The target is a DUF7344 domain-containing protein from Halobacteria.

Target sequence: MVALKTVFELLENERRRYALYYLYERDGPVPIEDVVETVERWETDGDGRVLDDGSFEEIALELQHRHLPRSAEVEFVQYDPSQNVVQINGSPPEFDAFVTIAKLLESPDD

Starting minibinder sequence: MKKEIKEQLERIFKKYLGDNYELVEEYAEKFFKIAENYLEKNISDPEEREKAQKKMLANLKELAKKLQ

Co-folded model of the target and the binder:
């Protein structure tokens, strides 16, 4: 069983939260490009600003070098940078609850 | 509206954490700060902010009811 503190720490960063929200709704390995595109879309919808072509690259670099490696420290997140895929598999009930609650508060599909 | 949102978060976390009042209050506050940060960062219009708060509250009430 994964500690509540560990689960909440995954959700402390806004960009990491958006990546995990998307992965939570998918079955099996997800191409990192799809994660980046979704995060970019949710960040622009949420703050109302117009992002330039560089935003995709910035988000991709931060996800690949910071958020996905950090998330993969738990066993239910698997990140394969050589195949450029990531997935959530076998998430514990605590993670399911926290993601469900956090999504209600941030409404990323809004 | 803030008090109501925090009350619903406490109801939800009480279901998961039971009689551990300190943890219930801790996680309700942590998630409430997520909500406050979202509203502050993404919605500057007071009318739209109030609308978003009402939506958050409605969604939390529905979840809390479902867990009962």

All structures and binding outcomes here are computed predictions, not measurements.

## Candidate 1

Is the K55P/M56F variant's predicted binding stronger or weaker than that of the starting design, our baseline?

Prediction: Much weaker. Binder Phe56 rests against target Leu105, as methionine did, while Pro55 gives up lysine's faint contact with target Asp110. So small a change in contacts explains little. Proline lacks a backbone hydrogen-bond donor and may disturb the binder's third helix, where both replacements sit.

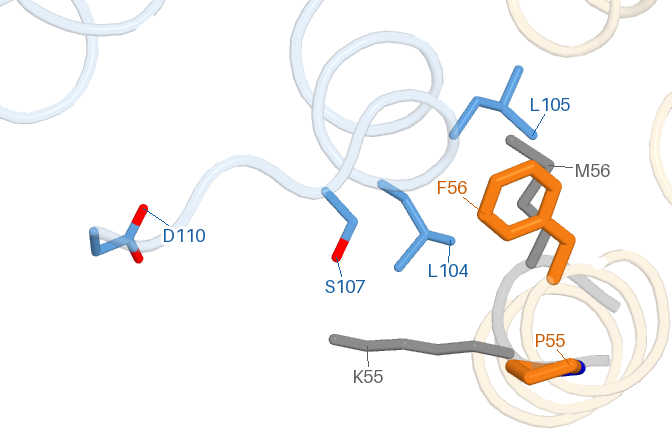
K55P/M56F near target Leu104, Leu105 and Asp110, with old side chains gray, new ones orange and target residues blue. Each close-up shows one of several predicted models, with close polar atoms joined by dashes; only those that persist from model to model count as bonds in the text.

## Candidate 2

True or false: Y27H/F31M weakens predicted binding to the target.

Prediction: True, it becomes far weaker. In the binder's second helix, Tyr27 lies against target Leu4, Phe8 and Phe98 and hydrogen-bonds to the backbone of target Lys5. Binder Phe31 meets target Phe8, Phe98, Ile101, Ala102 and Leu105. The variant cannot be placed reliably, perhaps because polar histidine and flexible methionine cover this hydrophobic surface poorly.

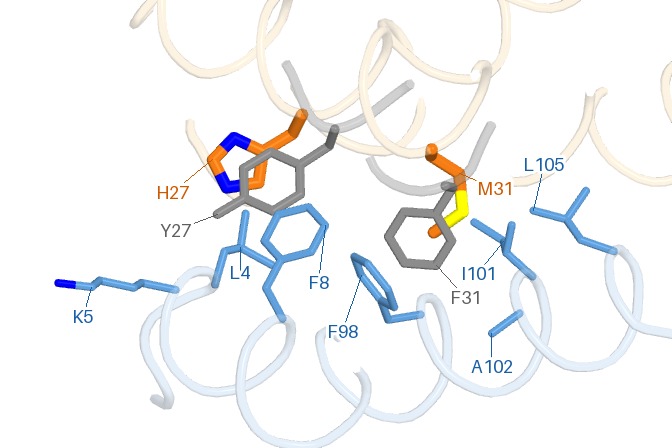
Y27H/F31M with target Leu4, Phe8, Phe98 and Leu105.

## Candidate 3

Which direction does modelled binding move with F31L/M56G?

Prediction: Sharply downward, with no dependable bound arrangement. Both original binder side chains touch target Leu105. Leucine probably fills less of the space held by binder Phe31, while glycine removes a side chain and tends to loosen helices. Either could be responsible.

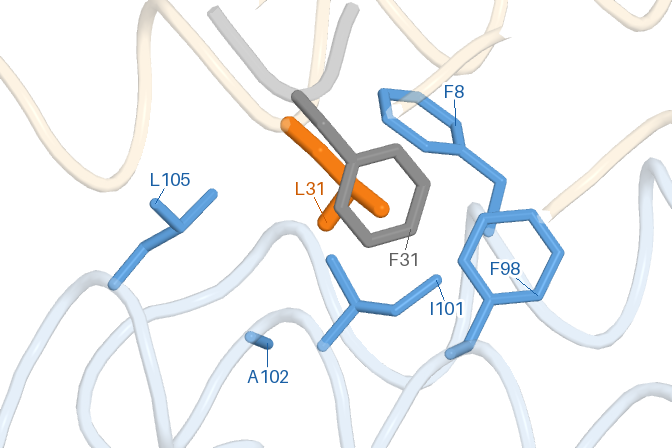
F31L among target Phe8, Phe98, Ile101, Ala102 and Leu105.

## Candidate 4

True or false: F13D/N42H would boost the binder's predicted affinity.

Prediction: False; affinity falls steeply, and the binder's placement becomes uncertain. In the baseline, first-helix Phe13 nestles against target Phe98 and Ile101, and second-helix Asn42 touches target Gly46. Burying a charged aspartate among hydrophobic side chains is costly, making F13D the likelier cause.

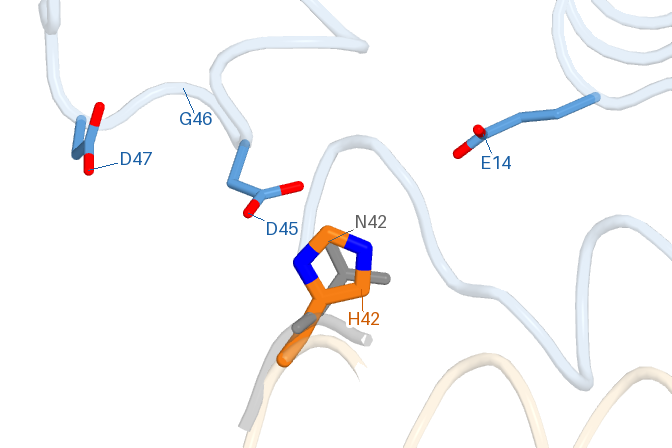
N42H beside target Glu14, Gly46 and Asp47.

## Candidate 5

True or false: with K30R/A35F, the binder is no longer expected to bind as well as the baseline.

Prediction: True, it binds far less well. On the binder's second helix, Lys30 leans on target Phe8 and Ala35 on target Leu105. A phenyl ring may not fit where alanine's methyl group sits, though there is no trustworthy model of the new complex to confirm this.

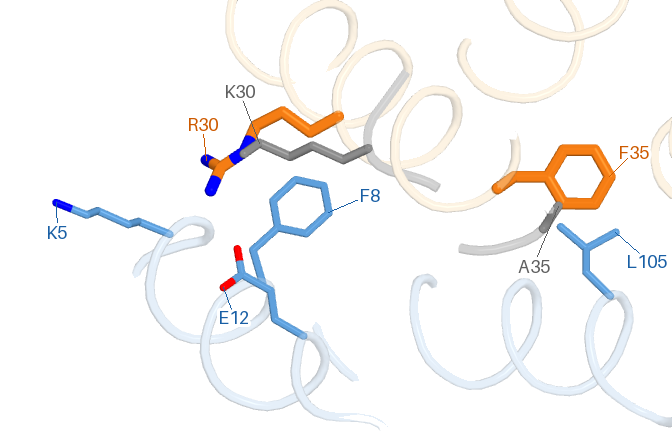
K30R/A35F with target Lys5, Phe8, Glu12 and Leu105.

## Candidate 6

Which word fits the L17M/Y38G variant's predicted binding: stronger or weaker?

Prediction: Weaker. Met17, in the binder's first helix, keeps leucine's contact with target Leu4 and also reaches target Phe98. In the second helix, however, Gly38 loses tyrosine's contact with target Glu106, and binder Ile34 lets go of that residue too. This loss, or glycine's flexibility, seems to outweigh the added packing.

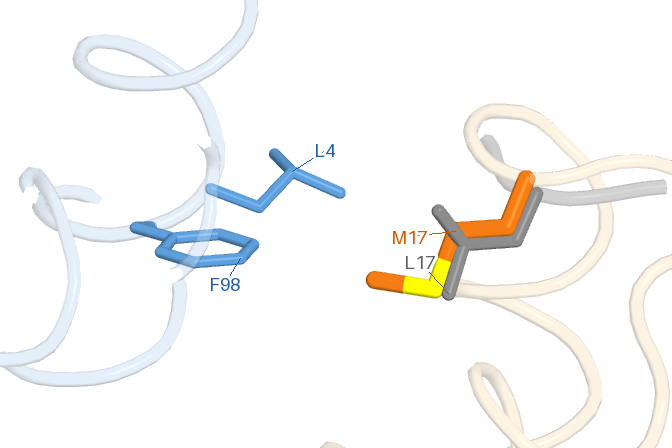
L17M next to target Leu4 and Phe98.

## Candidate 7

True or false: Y27K/F31Y makes this a weaker binder in the model.

Prediction: True, and by a wide margin. No convincing complex emerges. Lysine puts a charge where binder Tyr27 covered target Leu4, Phe8 and Phe98, and binder Tyr31 brings a hydroxyl to the same nonpolar patch. Both groups may be hard to accommodate away from water.

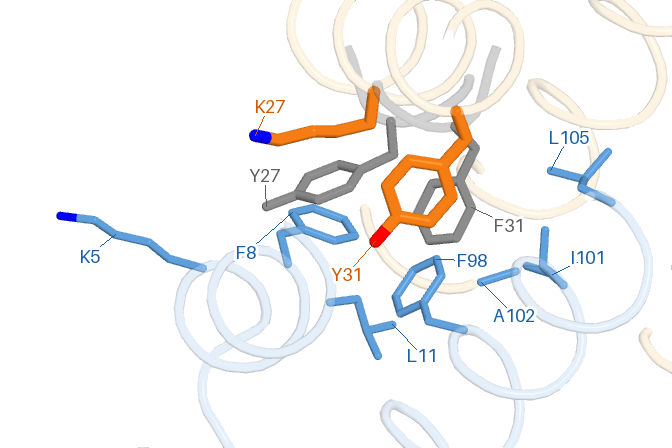
Y27K/F31Y with target Phe8, Leu11, Phe98 and Leu105.

## Candidate 8

Which way does predicted binding move with Y27F/K30D?

Prediction: Far downward, leaving the binder's position in doubt. Binder Phe27 keeps the ring but lacks the hydroxyl for tyrosine's bond to the target Lys5 backbone. Binder Asp30 lacks the long hydrocarbon stem that lysine can lay against target Phe8. Either loss could matter, and this pair does not separate them.

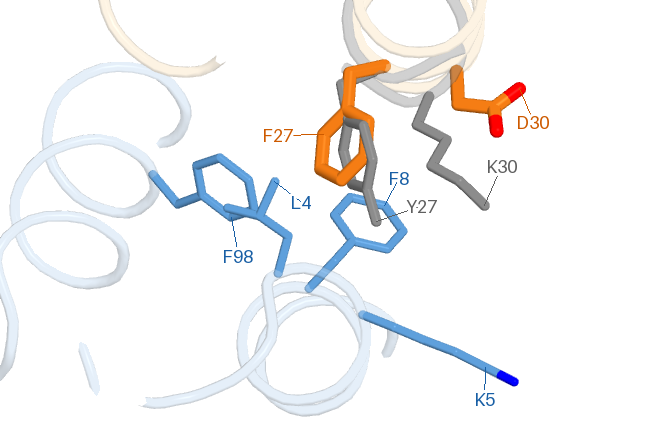
Y27F/K30D overlaid on the baseline's pose, with target Leu4, Lys5, Phe8 and Phe98.

## Candidate 9

True or false: F13L/N42H would raise the computed affinity.

Prediction: False; affinity stays about level. Binder Leu13 holds on to target Ile101 but no longer reaches target Phe98. Binder His42 trades asparagine's contact with target Gly46 for a hydrogen bond to target Glu14. A loss and a gain may be cancelling, and the starting design remains the baseline.

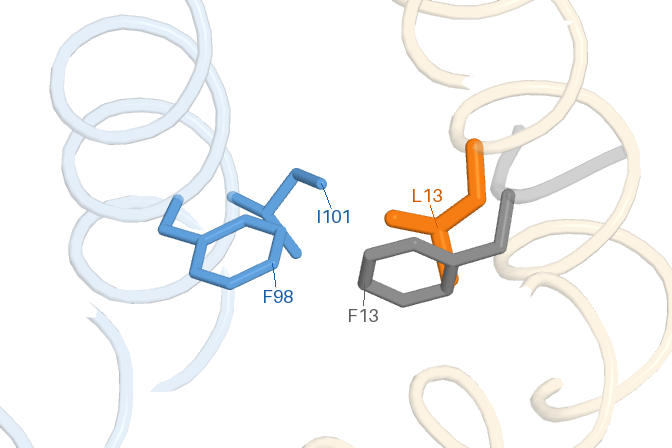
F13L beside target Phe98 and Ile101.

## Candidate 10

True or false: with F13Y/Y38N, predicted binding falls short of the baseline.

Prediction: True, far short. Binder Tyr13 still meets target Phe98 and Ile101, but the shorter Asn38 only grazes target Glu106. Binder Phe31 also shifts, gaining target Leu11 and losing target Ile101. Thinner packing at position 38 could be to blame, as could the new hydroxyl in hydrophobic surroundings.

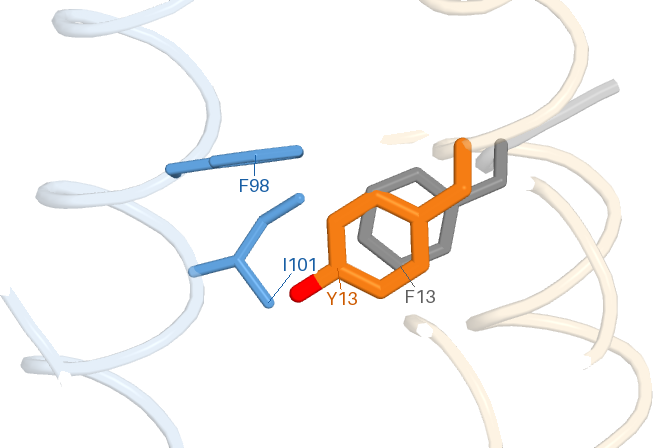
F13Y beside target Phe98 and Ile101.

## Candidate 11

Stronger or weaker: which describes the F13A/F32L variant's modelled binding?

Prediction: Much weaker. Binder Ala13 loses phenylalanine's hold on target Phe98 and Ile101, the most direct explanation. Binder position 32, in the second helix, makes no lasting target contact with either side chain, although shrinking it could unsettle the binder's own core.

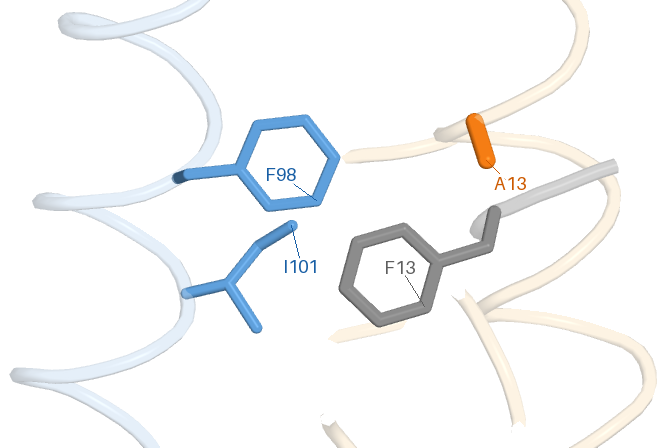
F13A beside target Phe98 and Ile101.

## Candidate 12

True or false: N42H/M56Q weakens the binder's predicted hold on the target.

Prediction: False, it becomes stronger. Binder His42 replaces the contact with target Gly46 with a hydrogen bond to target Glu14 and a backbone-to-backbone bond with target Asp47. Binder Gln56 preserves methionine's packing against target Leu105 and adds a hydrogen bond to that residue's backbone.

Glutamine has roughly methionine's reach but a polar tip, so the pair appears to add polar bonds while sacrificing little packing. Neither replacement is tested alone, and both enter the new baseline.

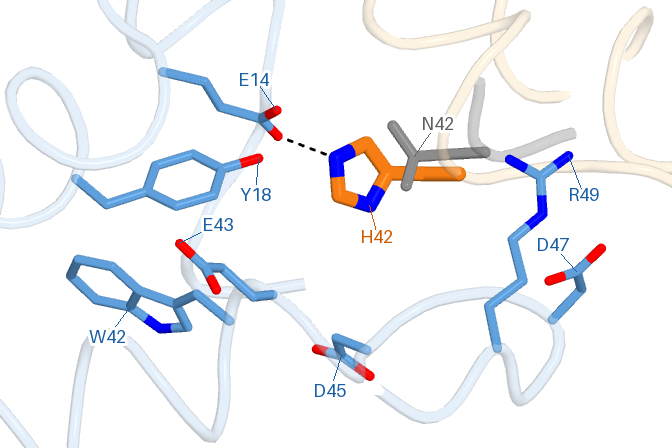
N42H with target Glu14, Tyr18, Glu43 and Asp47.

## Candidate 13

Which direction does predicted binding take when F13L/L63F is added?

Prediction: Neither; it stays about flat. Binder Leu13 again keeps target Ile101 and loses target Phe98. In the third helix, binder Phe63 retains leucine's contact with target Leu104 and extends to target Thr100. These changes may offset each other, and the pair is not kept.

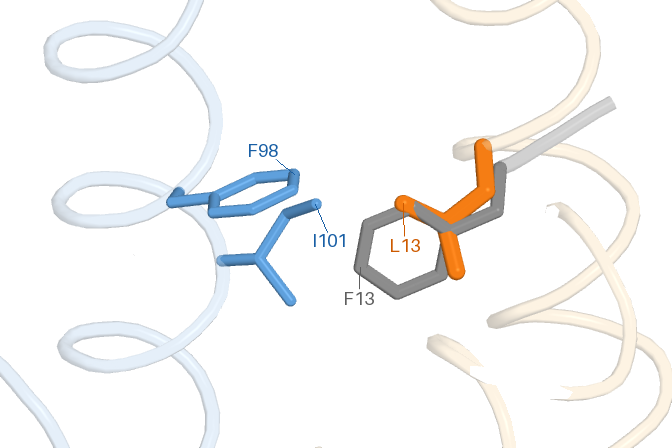
F13L with target Phe98 and Ile101.

## Candidate 14

True or false: I12E/L63V would improve the expected affinity.

Prediction: False; affinity drops heavily, and no reliable docking is found. In the baseline, first-helix Ile12 sits against target Ile101, and Leu63 against target Leu104. Glutamate's charge probably suits the former site poorly, while valine, shorter and less comfortable in a helix, may underfill the latter.

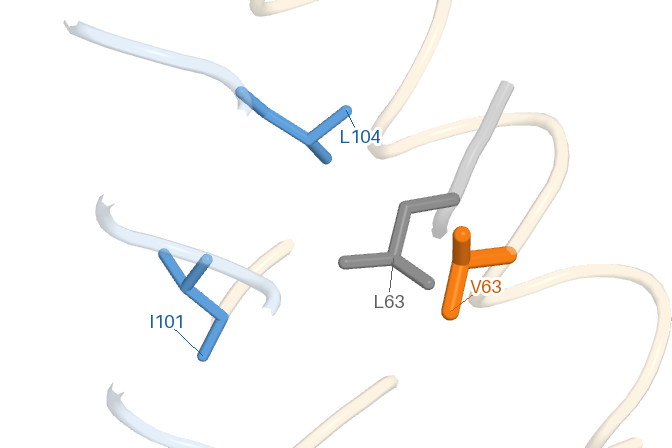
L63V superimposed on the baseline's pose, near target Ile101 and Leu104.

## Candidate 15

True or false: with H42E/R49D, the binder no longer matches the baseline's predicted binding.

Prediction: True, it binds much less well. Binder Arg49, in the third helix, lies near the target's own Arg49, so reversing its charge could ease repulsion. But binder Glu42 puts an acid where histidine bonded to target Glu14 and Asp47. Repulsion there may dominate, although the variant's placement is too uncertain to tell.

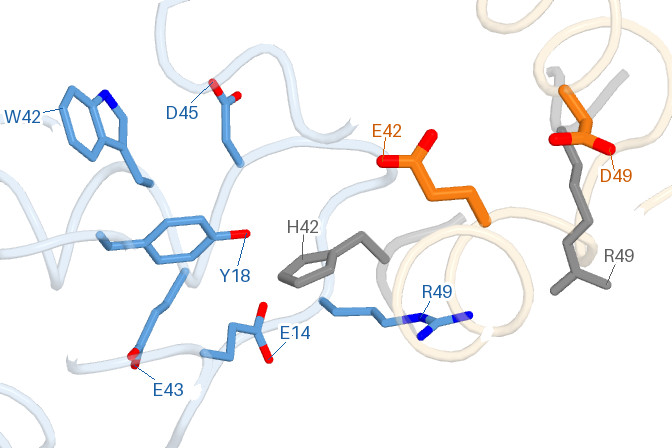
H42E/R49D overlaid on the baseline's pose, with target Glu14, Glu43, Asp45 and Arg49.

## Candidate 16

Is the Y16F/L63F variant's predicted binding stronger or weaker?

Prediction: Stronger. Binder Phe16, in the first helix, touches target Ala97 just as tyrosine did, while binder Phe63 adds target Thr100 to the existing Leu104 contact. Nearby, binder Leu60 now meets target Leu104, and binder Asn59 hydrogen-bonds to that residue's backbone. A snugger third helix is a plausible reason, though shedding the hydroxyl at position 16 may also help. Both replacements are kept.

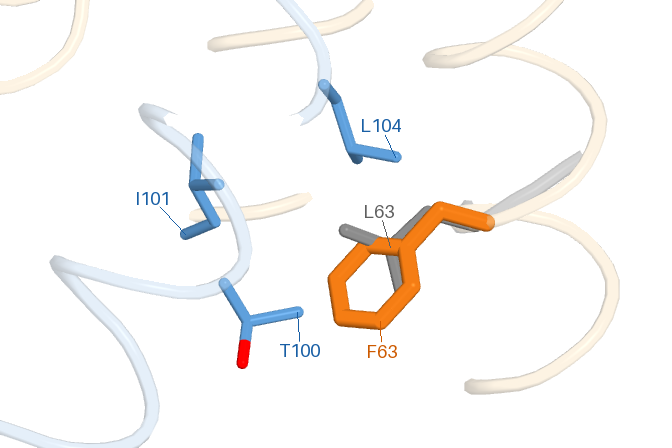
L63F with target Thr100, Ile101 and Leu104.

## What the predictions favor

The best design overall carries Y16F/N42H/M56Q/L63F and is predicted to bind far better than the start, with a confidently modelled interface.

Final sequence: MKKEIKEQLERIFKKFLGDNYELVEEYAEKFFKIAENYLEKHISDPEEREKAQKKQLANLKEFAKKLQ

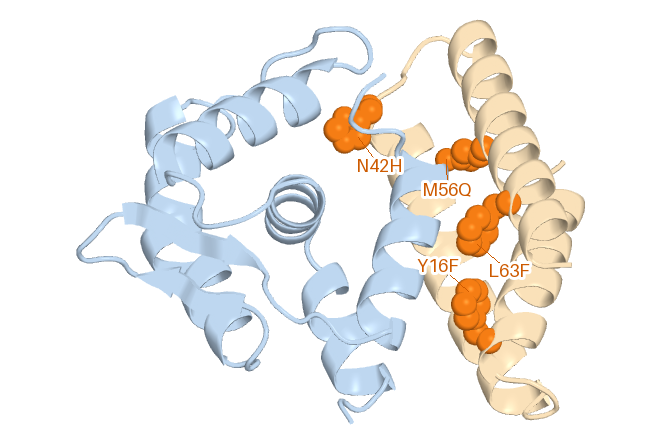
The whole final complex, with the target pale blue, the binder pale orange and the Y16F/N42H/M56Q/L63F side chains as orange spheres.

Because replacements always come in pairs, preferences at single positions are inferences. The predictions favor a hydrophobic center, with binder Phe13, Tyr27 and Phe31 covering the patch formed by target Leu4, Phe8, Phe98, Ile101 and Leu105, and Tyr27 also bonding to the target backbone. Leucine appears tolerable at binder position 13. Around this center, they favor keeping the binder's nonpolar Ile12, long Lys30 and small Ala35, with Tyr38 against target Glu106.

Toward the edges, they favor phenylalanine at binder positions 16 and 63, facing target Ala97, Thr100 and Leu104. Polar side chains fit where they have partners: binder His42 bonds to target Glu14 and Tyr18 in the final model, Gln56 and Asn59 bond to the target backbone, and binder Lys41 and Lys55 form salt bridges with target Glu14 and Asp110, respectively.

The predictions argue against new charges on the hydrophobic patch, an acid at binder position 42, small side chains in place of the contacting aromatics, and proline or glycine within the binder's helices.